Designing a minibinder against the flagellar chaperone FliS

How can a small protein cover a surface that is part greasy and part charged? The site on FliS, a flagellar secretion chaperone from Gammaproteobacteria, is mostly helical, and it mixes leucine, isoleucine and methionine with several arginines and a glutamate. All structures and binding outcomes here come from computation, and none has been measured.

Target sequence: MSMAFSRAASAYADIGRHSGVEAASPHRLIEMLYEGALDRIARARGKLMRADVSGMGQDITRALRIVEGLRMSLDRSSTSELAANLDDLYDYLTRRLLQASAGRDAGMLDECSGLLRTLSDAWSQIPMNLRHGAPAGATLAAVGA

Starting binder, 75 residues: MSRLAGELLEAMMMAAVGASFEEVYERVRRRRPDADPEELRREIRRIMSSRRLRRFRRLFADDPELAELMRRVLR

Predicted starting complex, target first:
């Protein structure tokens, strides 16, 4: 069980080492949250399979807090339909994770993992020039100079 | 996907994993060198006293491995 976590932790360390550019990237901060939530759900699923209900519950609680973090990271001043749709999806994930915990339901955990993996994959495909705020930052620098 | 307010998110995450007000201010100043310093300090003070920051701090306190990875990324 902890071997899956060890591999995930190594991937996070590699990402941080290889992606630690001087200009911090908001995109990378969100990637960390997606990966963290996925890791905690994977740990919970493994513990459910081993009948470690208490451990499962602890990992689901951690995943719930990370999903809440993703939700809190949304730009509240945005009128974007995308931001509203993401907020609704994170709300659904929260409810579904609670249901998975209460029902000890691996299928619901798999559903949550699938949704988060889809979001994480889409997030990772955003072009680099949009990730750093570079278009806005570069534009402001050019104008301001 | 949704575009998040990058400088404020970075500030929030830095503070959540233990950065001081001054460390956060210097990072955001670097991102926005043309911003009014007084307004910037006001925004950071708002972040530092926010309910969101308290919730992020709890998240990282309950998950030290994630906190350490976040600190490394924010380096």
């Amino acid at each position: 069980m902890s071997m899956a976590f060890s591999r995930a932790a190594s991937a996070y360390a590699d990402i941080g080492r290889h992606s630690g550019v001087e200009a911090a990237s908001p995109h990378r901060l969100i990637e960390m949250l997606y990966e963290g939530a996925l890791d905690r759900i994977a740990r919970a699923r493994g513990k459910l399979m081993r009948a470690d209900v208490s451990g499962m519950g602890q990992d689901i609680t951690r995943a719930l807090r990370i999903v809440e973090g993703l939700r809190m990271s949304l730009d509240r001043s945005s009128t974007s339909e995308l931001a509203a749709n993401l907020d609704d999806l994170y709300d659904y994930l929260t409810r579904r994770l609670l249901q998975a915990s209460a029902g000890r339901d691996a299928g619901m955990l798999d559903e949550c993992s699938g949704l988060l993996r889809t979001l994480s994959d889409a997030w990772s495909q955003i072009p680099m020039n949009l990730r750093h705020g570079a278009p806005a930052g570069a534009t402001l620098a050019a104008v301001g100079a | 996907m949704s575009r998040l307010a990058g400088e404020l998110l970075e500030a929030m995450m830095m503070a959540a994993v233990g950065a001081s007000f001054e460390e956060v201010y210097e990072r955001v100043r670097r991102r926005r060198p043309d911003a009014d310093p007084e307004e910037l300090r006001r925004e950071i003070r708002r972040i530092m006293s926010s309910r969101r920051l308290r919730r992020f701090r709890r998240l990282f306190a309950d998950d030290p491995e994630l906190a350490e990875l976040m600190r490394r990324v924010l380096r």

At the start, the binder meets the target through helices 1, 4 and 5 and the loop joining the latter two. Each variant makes one swap in the best design so far and is compared with it.

What does L9Y do in binder helix 1, where Leu9 rests against the target's Pro26, Leu29 and Ile30? The modelled interface improves greatly, and the swap is carried forward. Tyr9 keeps those contacts and also reaches the target's Ser73, forming a hydrogen bond as the pose shifts. Tyrosine probably suits this spot because its ring covers the nonpolar patch while its hydroxyl finds a polar partner.

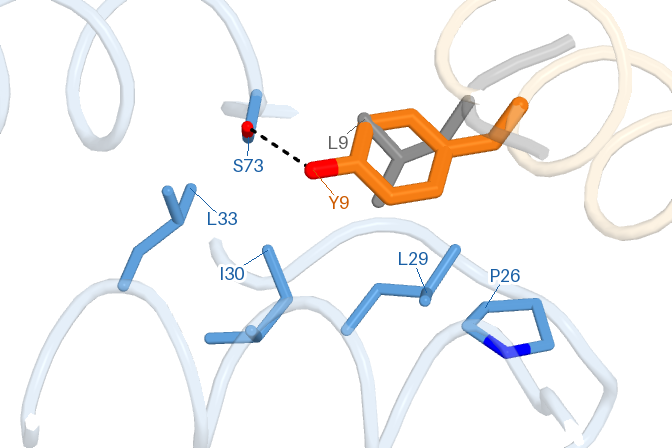
L9Y, with the old side chain in gray, the new one in orange, and target residues Pro26, Leu29, Ile30, Leu33 and Ser73 in blue. In every panel, a dashed line is a polar contact in that particular model; the discussion ignores those that don't recur across predictions.

How does M70I fare in helix 5, where Met70 touches the target's Leu29 and Met32? It brings a predicted gain and is kept. Ile70 touches only Met32, but the binder settles differently and its Glu10 now meets the target's Pro26. The benefit may come from this repositioning more than from isoleucine itself.

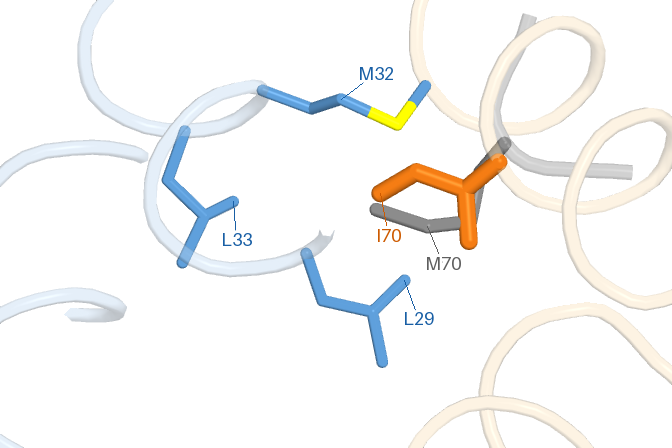
M70I beside target residues Leu29, Met32 and Leu33.

What follows from E10V in helix 1, where Glu10 touches the target's Ala24 and Pro26 and hydrogen bonds to the backbone of Ser25? The predicted effect is positive, making this the best design so far. Val10 retains only the Pro26 contact, the pose moves, and binder Val73 gains the target's Ala23. A compact nonpolar group may sit well enough against proline to outweigh the lost hydrogen bond.

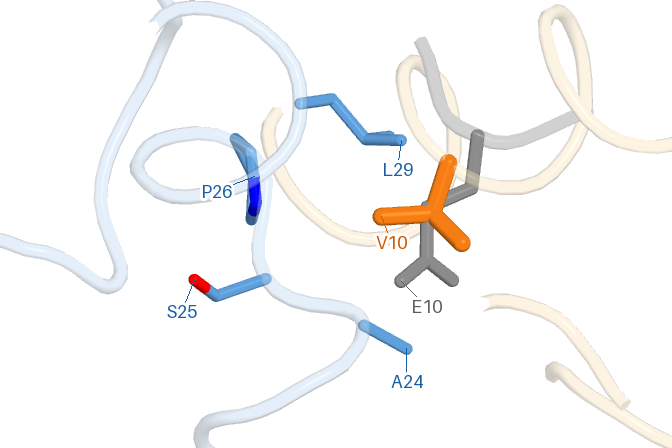
E10V beside target residues Ala24, Ser25, Pro26 and Leu29.

What about A5S, at a helix 1 alanine with no lasting target contact? The modelled interface is essentially unchanged, so Ala5 stays. Serine finds no steady partner either, which is probably why its hydroxyl matters little.

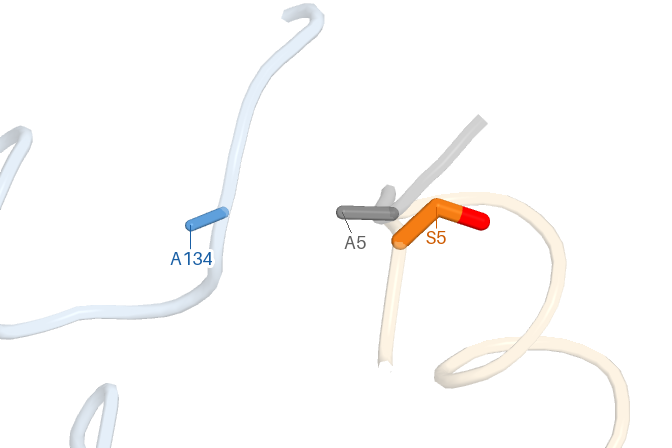
A5S with target residue Ala134.

What happens with L59K in helix 4, where Leu59 lies against the target's Arg65 and Ile66? The predicted loss is large, and leucine is retained. The variant cannot be placed reliably on the target. Lysine would likely bring a positive charge close to Arg65 while giving Ile66 a poorer nonpolar partner.

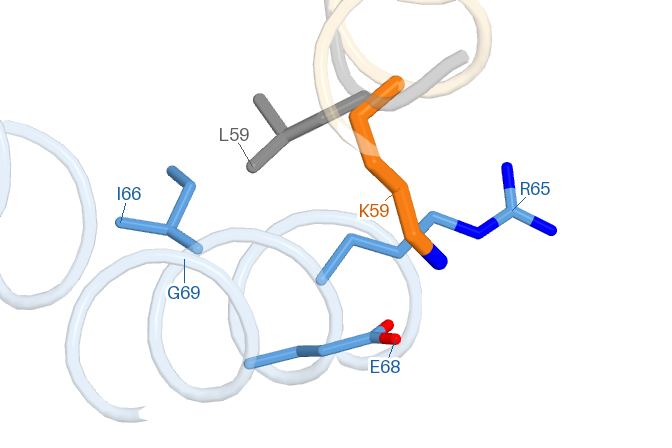
L59K laid onto the earlier design's pose, with target residues Arg65, Ile66, Glu68 and Gly69.

What does the reversal I70M do, given that Ile70 touches the target's Met32? The predicted effect is about neutral, and Ile70 remains. Methionine regains the target's Leu29, while binder Val73 and Leu74 lose the target's Ala23 and Ala24, respectively. These changes may cancel out, and isoleucine's earlier advantage is not evident now that the binder carries Val10.

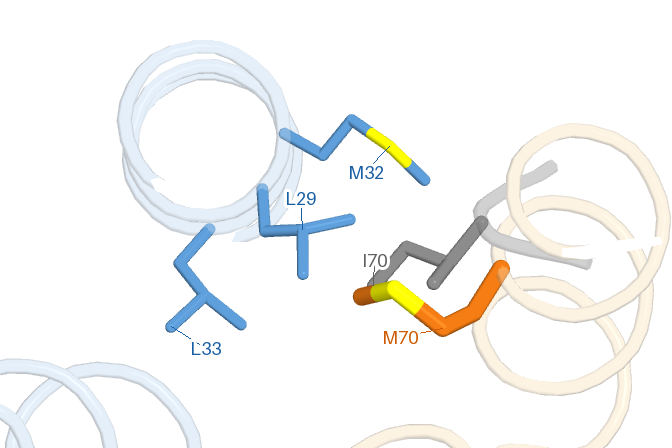
I70M beside target residues Leu29, Met32 and Leu33.

How does helix 1 respond to G6V, where Gly6 just grazes the target's Pro26? The modelled interface deteriorates sharply, so glycine stays. No dependable pose emerges. The helix may pass too close to the target here to leave room for a branched side chain.

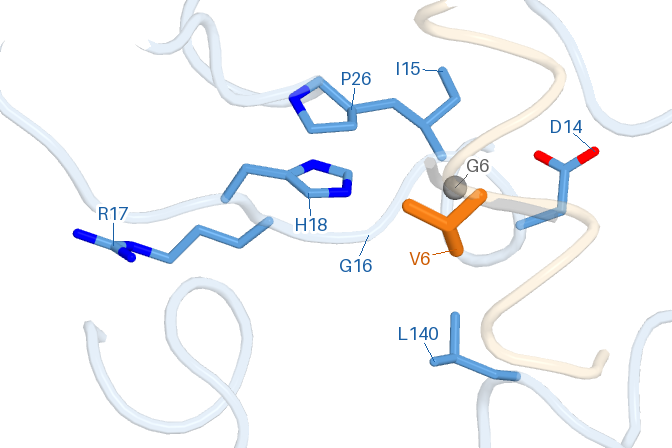
G6V with target residues including Asp14, Ile15, Arg17, His18 and Pro26.

What comes of L66E in helix 5, where the binder's Leu66 meets the target's Ile66? The predicted effect is strongly negative, and the swap is dropped. The binder's placement becomes uncertain. A likely cause is the cost of stripping water from a carboxylate to set it against a hydrocarbon side chain.

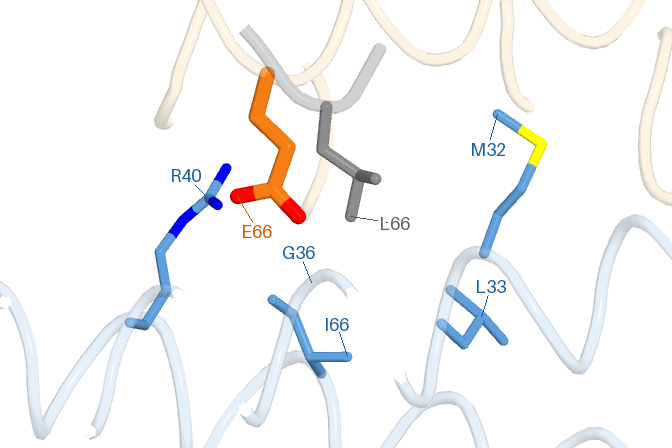
L66E laid onto the earlier design's pose, with target residues Met32, Leu33, Gly36, Arg40 and Ile66.

What does the reversal Y9L do, with Tyr9 covering the target's Pro26, Leu29 and Ile30 and hydrogen bonding to Ser73? A large predicted loss follows, so tyrosine stays. In a shifted pose, Leu9 touches Pro26, Ile30 and Ser73 but lacks the hydrogen bond and the contact with Leu29, which binder Ile70 picks up. Both directions of this swap suggest that the ring and its hydroxyl fit the patch better.

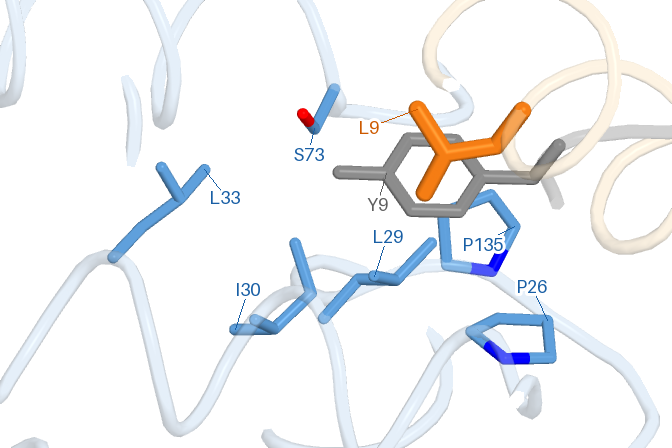
Y9L with target residues including Pro26, Leu29, Ile30 and Ser73.

How does R31W fare in helix 2, where Arg31 has no steady partner on the target? There is no clear predicted gain or loss, and Arg31 is retained. Tryptophan makes no lasting contact either, although binder Leu74 loses the target's Ala24. The position seems to lie outside the interface and to have room for bulk.

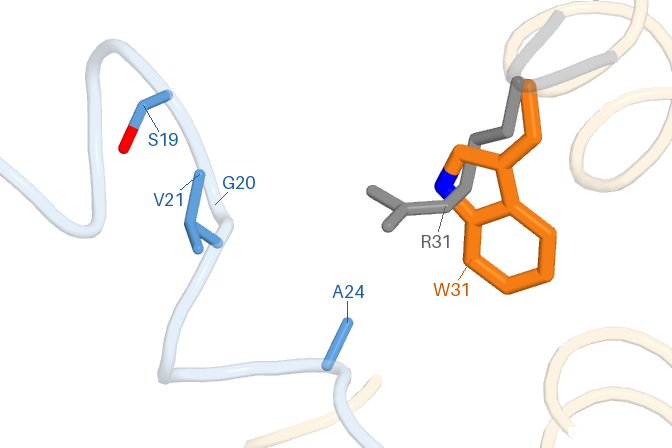
R31W with target residues Ser19, Gly20, Val21 and Ala24.

What happens with V10T, where binder Val10 sits against the target's Pro26? The modelled interface deteriorates greatly, and valine stays. There is no trustworthy pose to inspect. Threonine replaces a methyl with a hydroxyl, which may be poorly accommodated against proline. Polarity alone cannot explain this, since the longer glutamate did hold a pose here, perhaps helped by reaching the target's backbone.

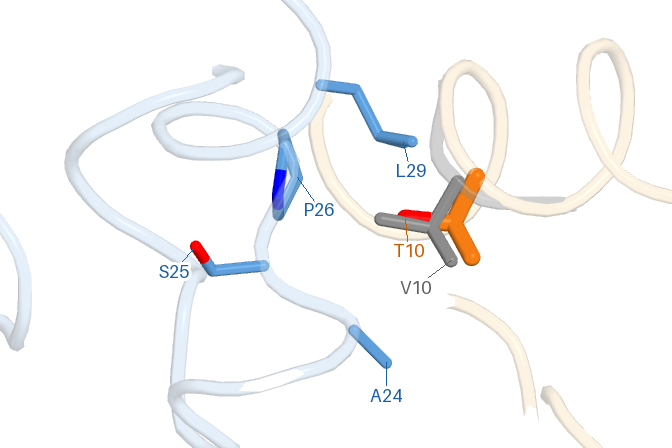
V10T beside target residues Ala24, Ser25, Pro26 and Leu29.

What follows from R52S in helix 4, where Arg52 leans on the target's Met72? The predicted effect is roughly neutral, and the swap is not adopted. The pose shifts, and serine only brushes Met72. Arginine's contact is probably dispensable, perhaps because binder Arg55 and Phe56 also cover that methionine.

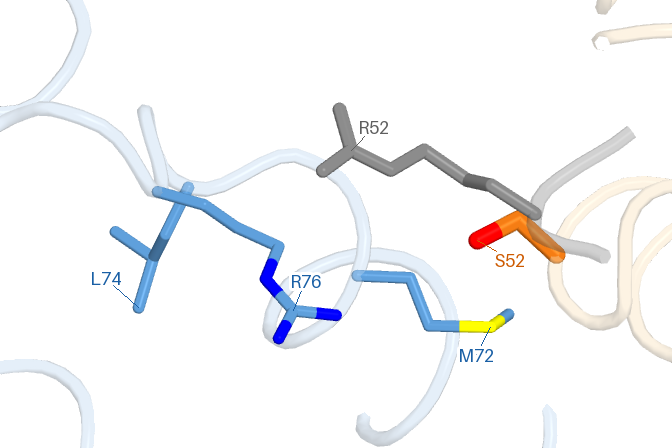
R52S with target residues Met72, Leu74 and Arg76.

What about I70V, which shortens the binder side chain touching the target's Met32? The modelled interface holds about level, so Ile70 stays. Valine still reaches Met32, though binder Val73 loses the target's Ala23. Methionine, isoleucine and valine all seem to supply enough nonpolar surface in this design.

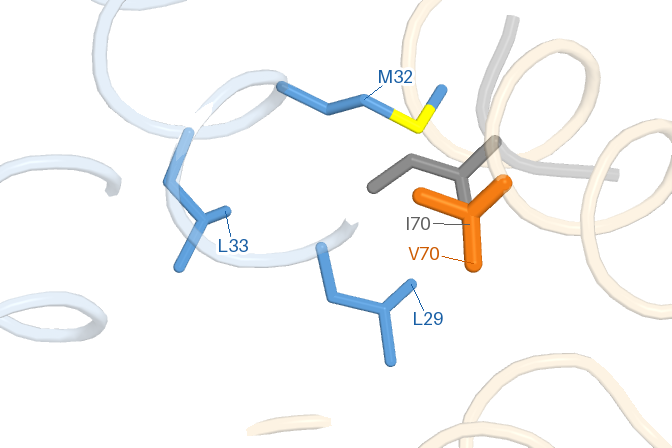
I70V beside target residues Leu29, Met32 and Leu33.

What does R31G do at the helix 2 arginine that makes no lasting target contact? It causes a large predicted loss and is set aside. Glycine has no steady contact either, but the pose changes and binder Val73 leaves the target's Ala23. The contacts do not explain so large an effect. Since tryptophan is tolerated, glycine's flexibility may be unsettling the helix.

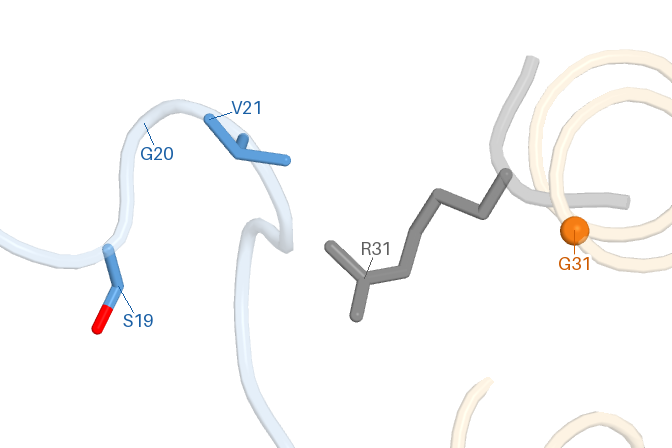
R31G with target residues Ser19, Gly20 and Val21.

How does R27E fare in helix 2, where Arg27 lightly brushes the target's Ala24? The predicted effect is strongly negative, so arginine remains. The variant has no reliable pose, and so faint an original contact does not account for that. Reversing the charge might disturb interactions within the binder.

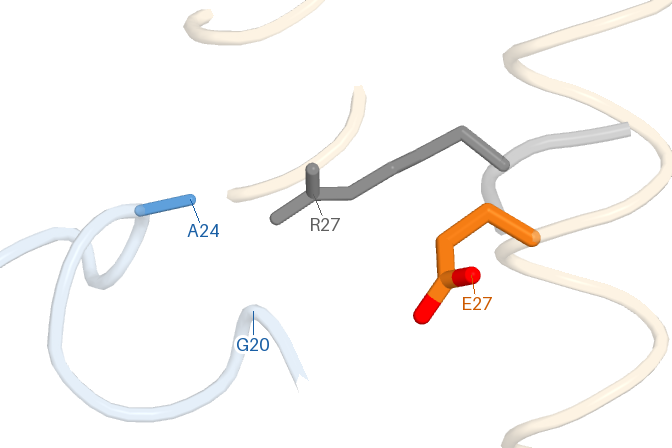
R27E laid onto the earlier design's pose, with target residues Gly20 and Ala24.

What comes of F56E in helix 4, where Phe56 lies over the target's Gly69 and Met72? The modelled interface deteriorates severely, and phenylalanine is kept. No convincing placement is found. Glycine leaves a shallow hollow on a helix that a flat ring can cover, and a charged glutamate is probably ill suited to filling it.

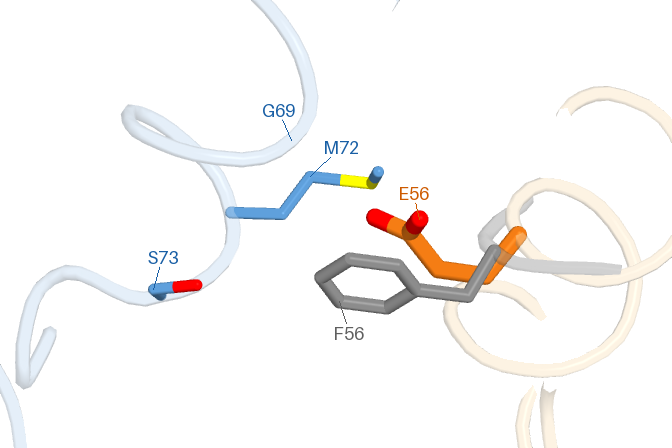
F56E laid onto the earlier design's pose, with target residues Gly69, Met72 and Ser73.

What happens with D63E in the binder's loop, where Asp63 forms a salt bridge with the target's Arg40? The predicted loss is large, and aspartate stays. Glu63 keeps the bridge and adds contacts with the target's Arg62 and Ile66. As the pose shifts, binder Asp62 stops packing against the target's Arg65, and binder Leu66 trades the target's Ile66 for Met32. Binder Phe60 and Ile70 gain the target's Leu33 and Leu29, respectively. The extra methylene may push the binder into a poorer fit despite these new contacts.

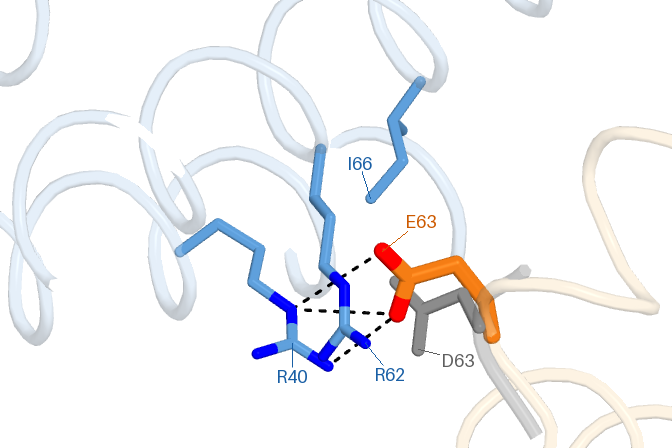
D63E beside target residues Arg40, Arg62 and Ile66.

The best design overall is L9Y+E10V+M70I, a large predicted gain over the start, with a confidently modelled interface.

Final sequence: MSRLAGELYVAMMMAAVGASFEEVYERVRRRRPDADPEELRREIRRIMSSRRLRRFRRLFADDPELAELIRRVLR

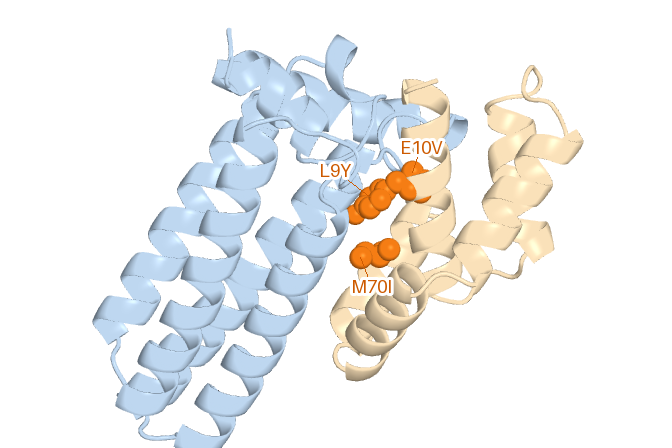
The whole final complex, with the target in pale blue, the binder in pale orange and the side chains of L9Y+E10V+M70I as orange spheres.

What, then, does FliS want from a binder? The predictions favor a nonpolar core with polar partners at its edges. On binder helix 1, that means tyrosine at 9, spanning the target's Pro26, Leu29 and Ile30 and hydrogen bonding to Ser73, along with valine at 10 and glycine at 6. Binder Phe56, Leu59 and Leu66 supply aromatic and aliphatic cover for the target helix bearing Ile66, Gly69 and Met72. Binder position 70 accepts several nonpolar side chains against the target's Met32.

Around this core, binder Asp62, Asp63 and Glu65 pair with the target's Arg65, Arg40 and Arg43, and binder Arg55 pairs with its Glu68. Of these binder positions only 63 is varied, and there the shorter acid is preferred. The predictions argue against charges in the binder's core at 56, 59 and 66, and against valine at 6 or threonine at 10. They also disfavor glutamate at 27 and glycine at 31, even though those positions have little or no contact with the target.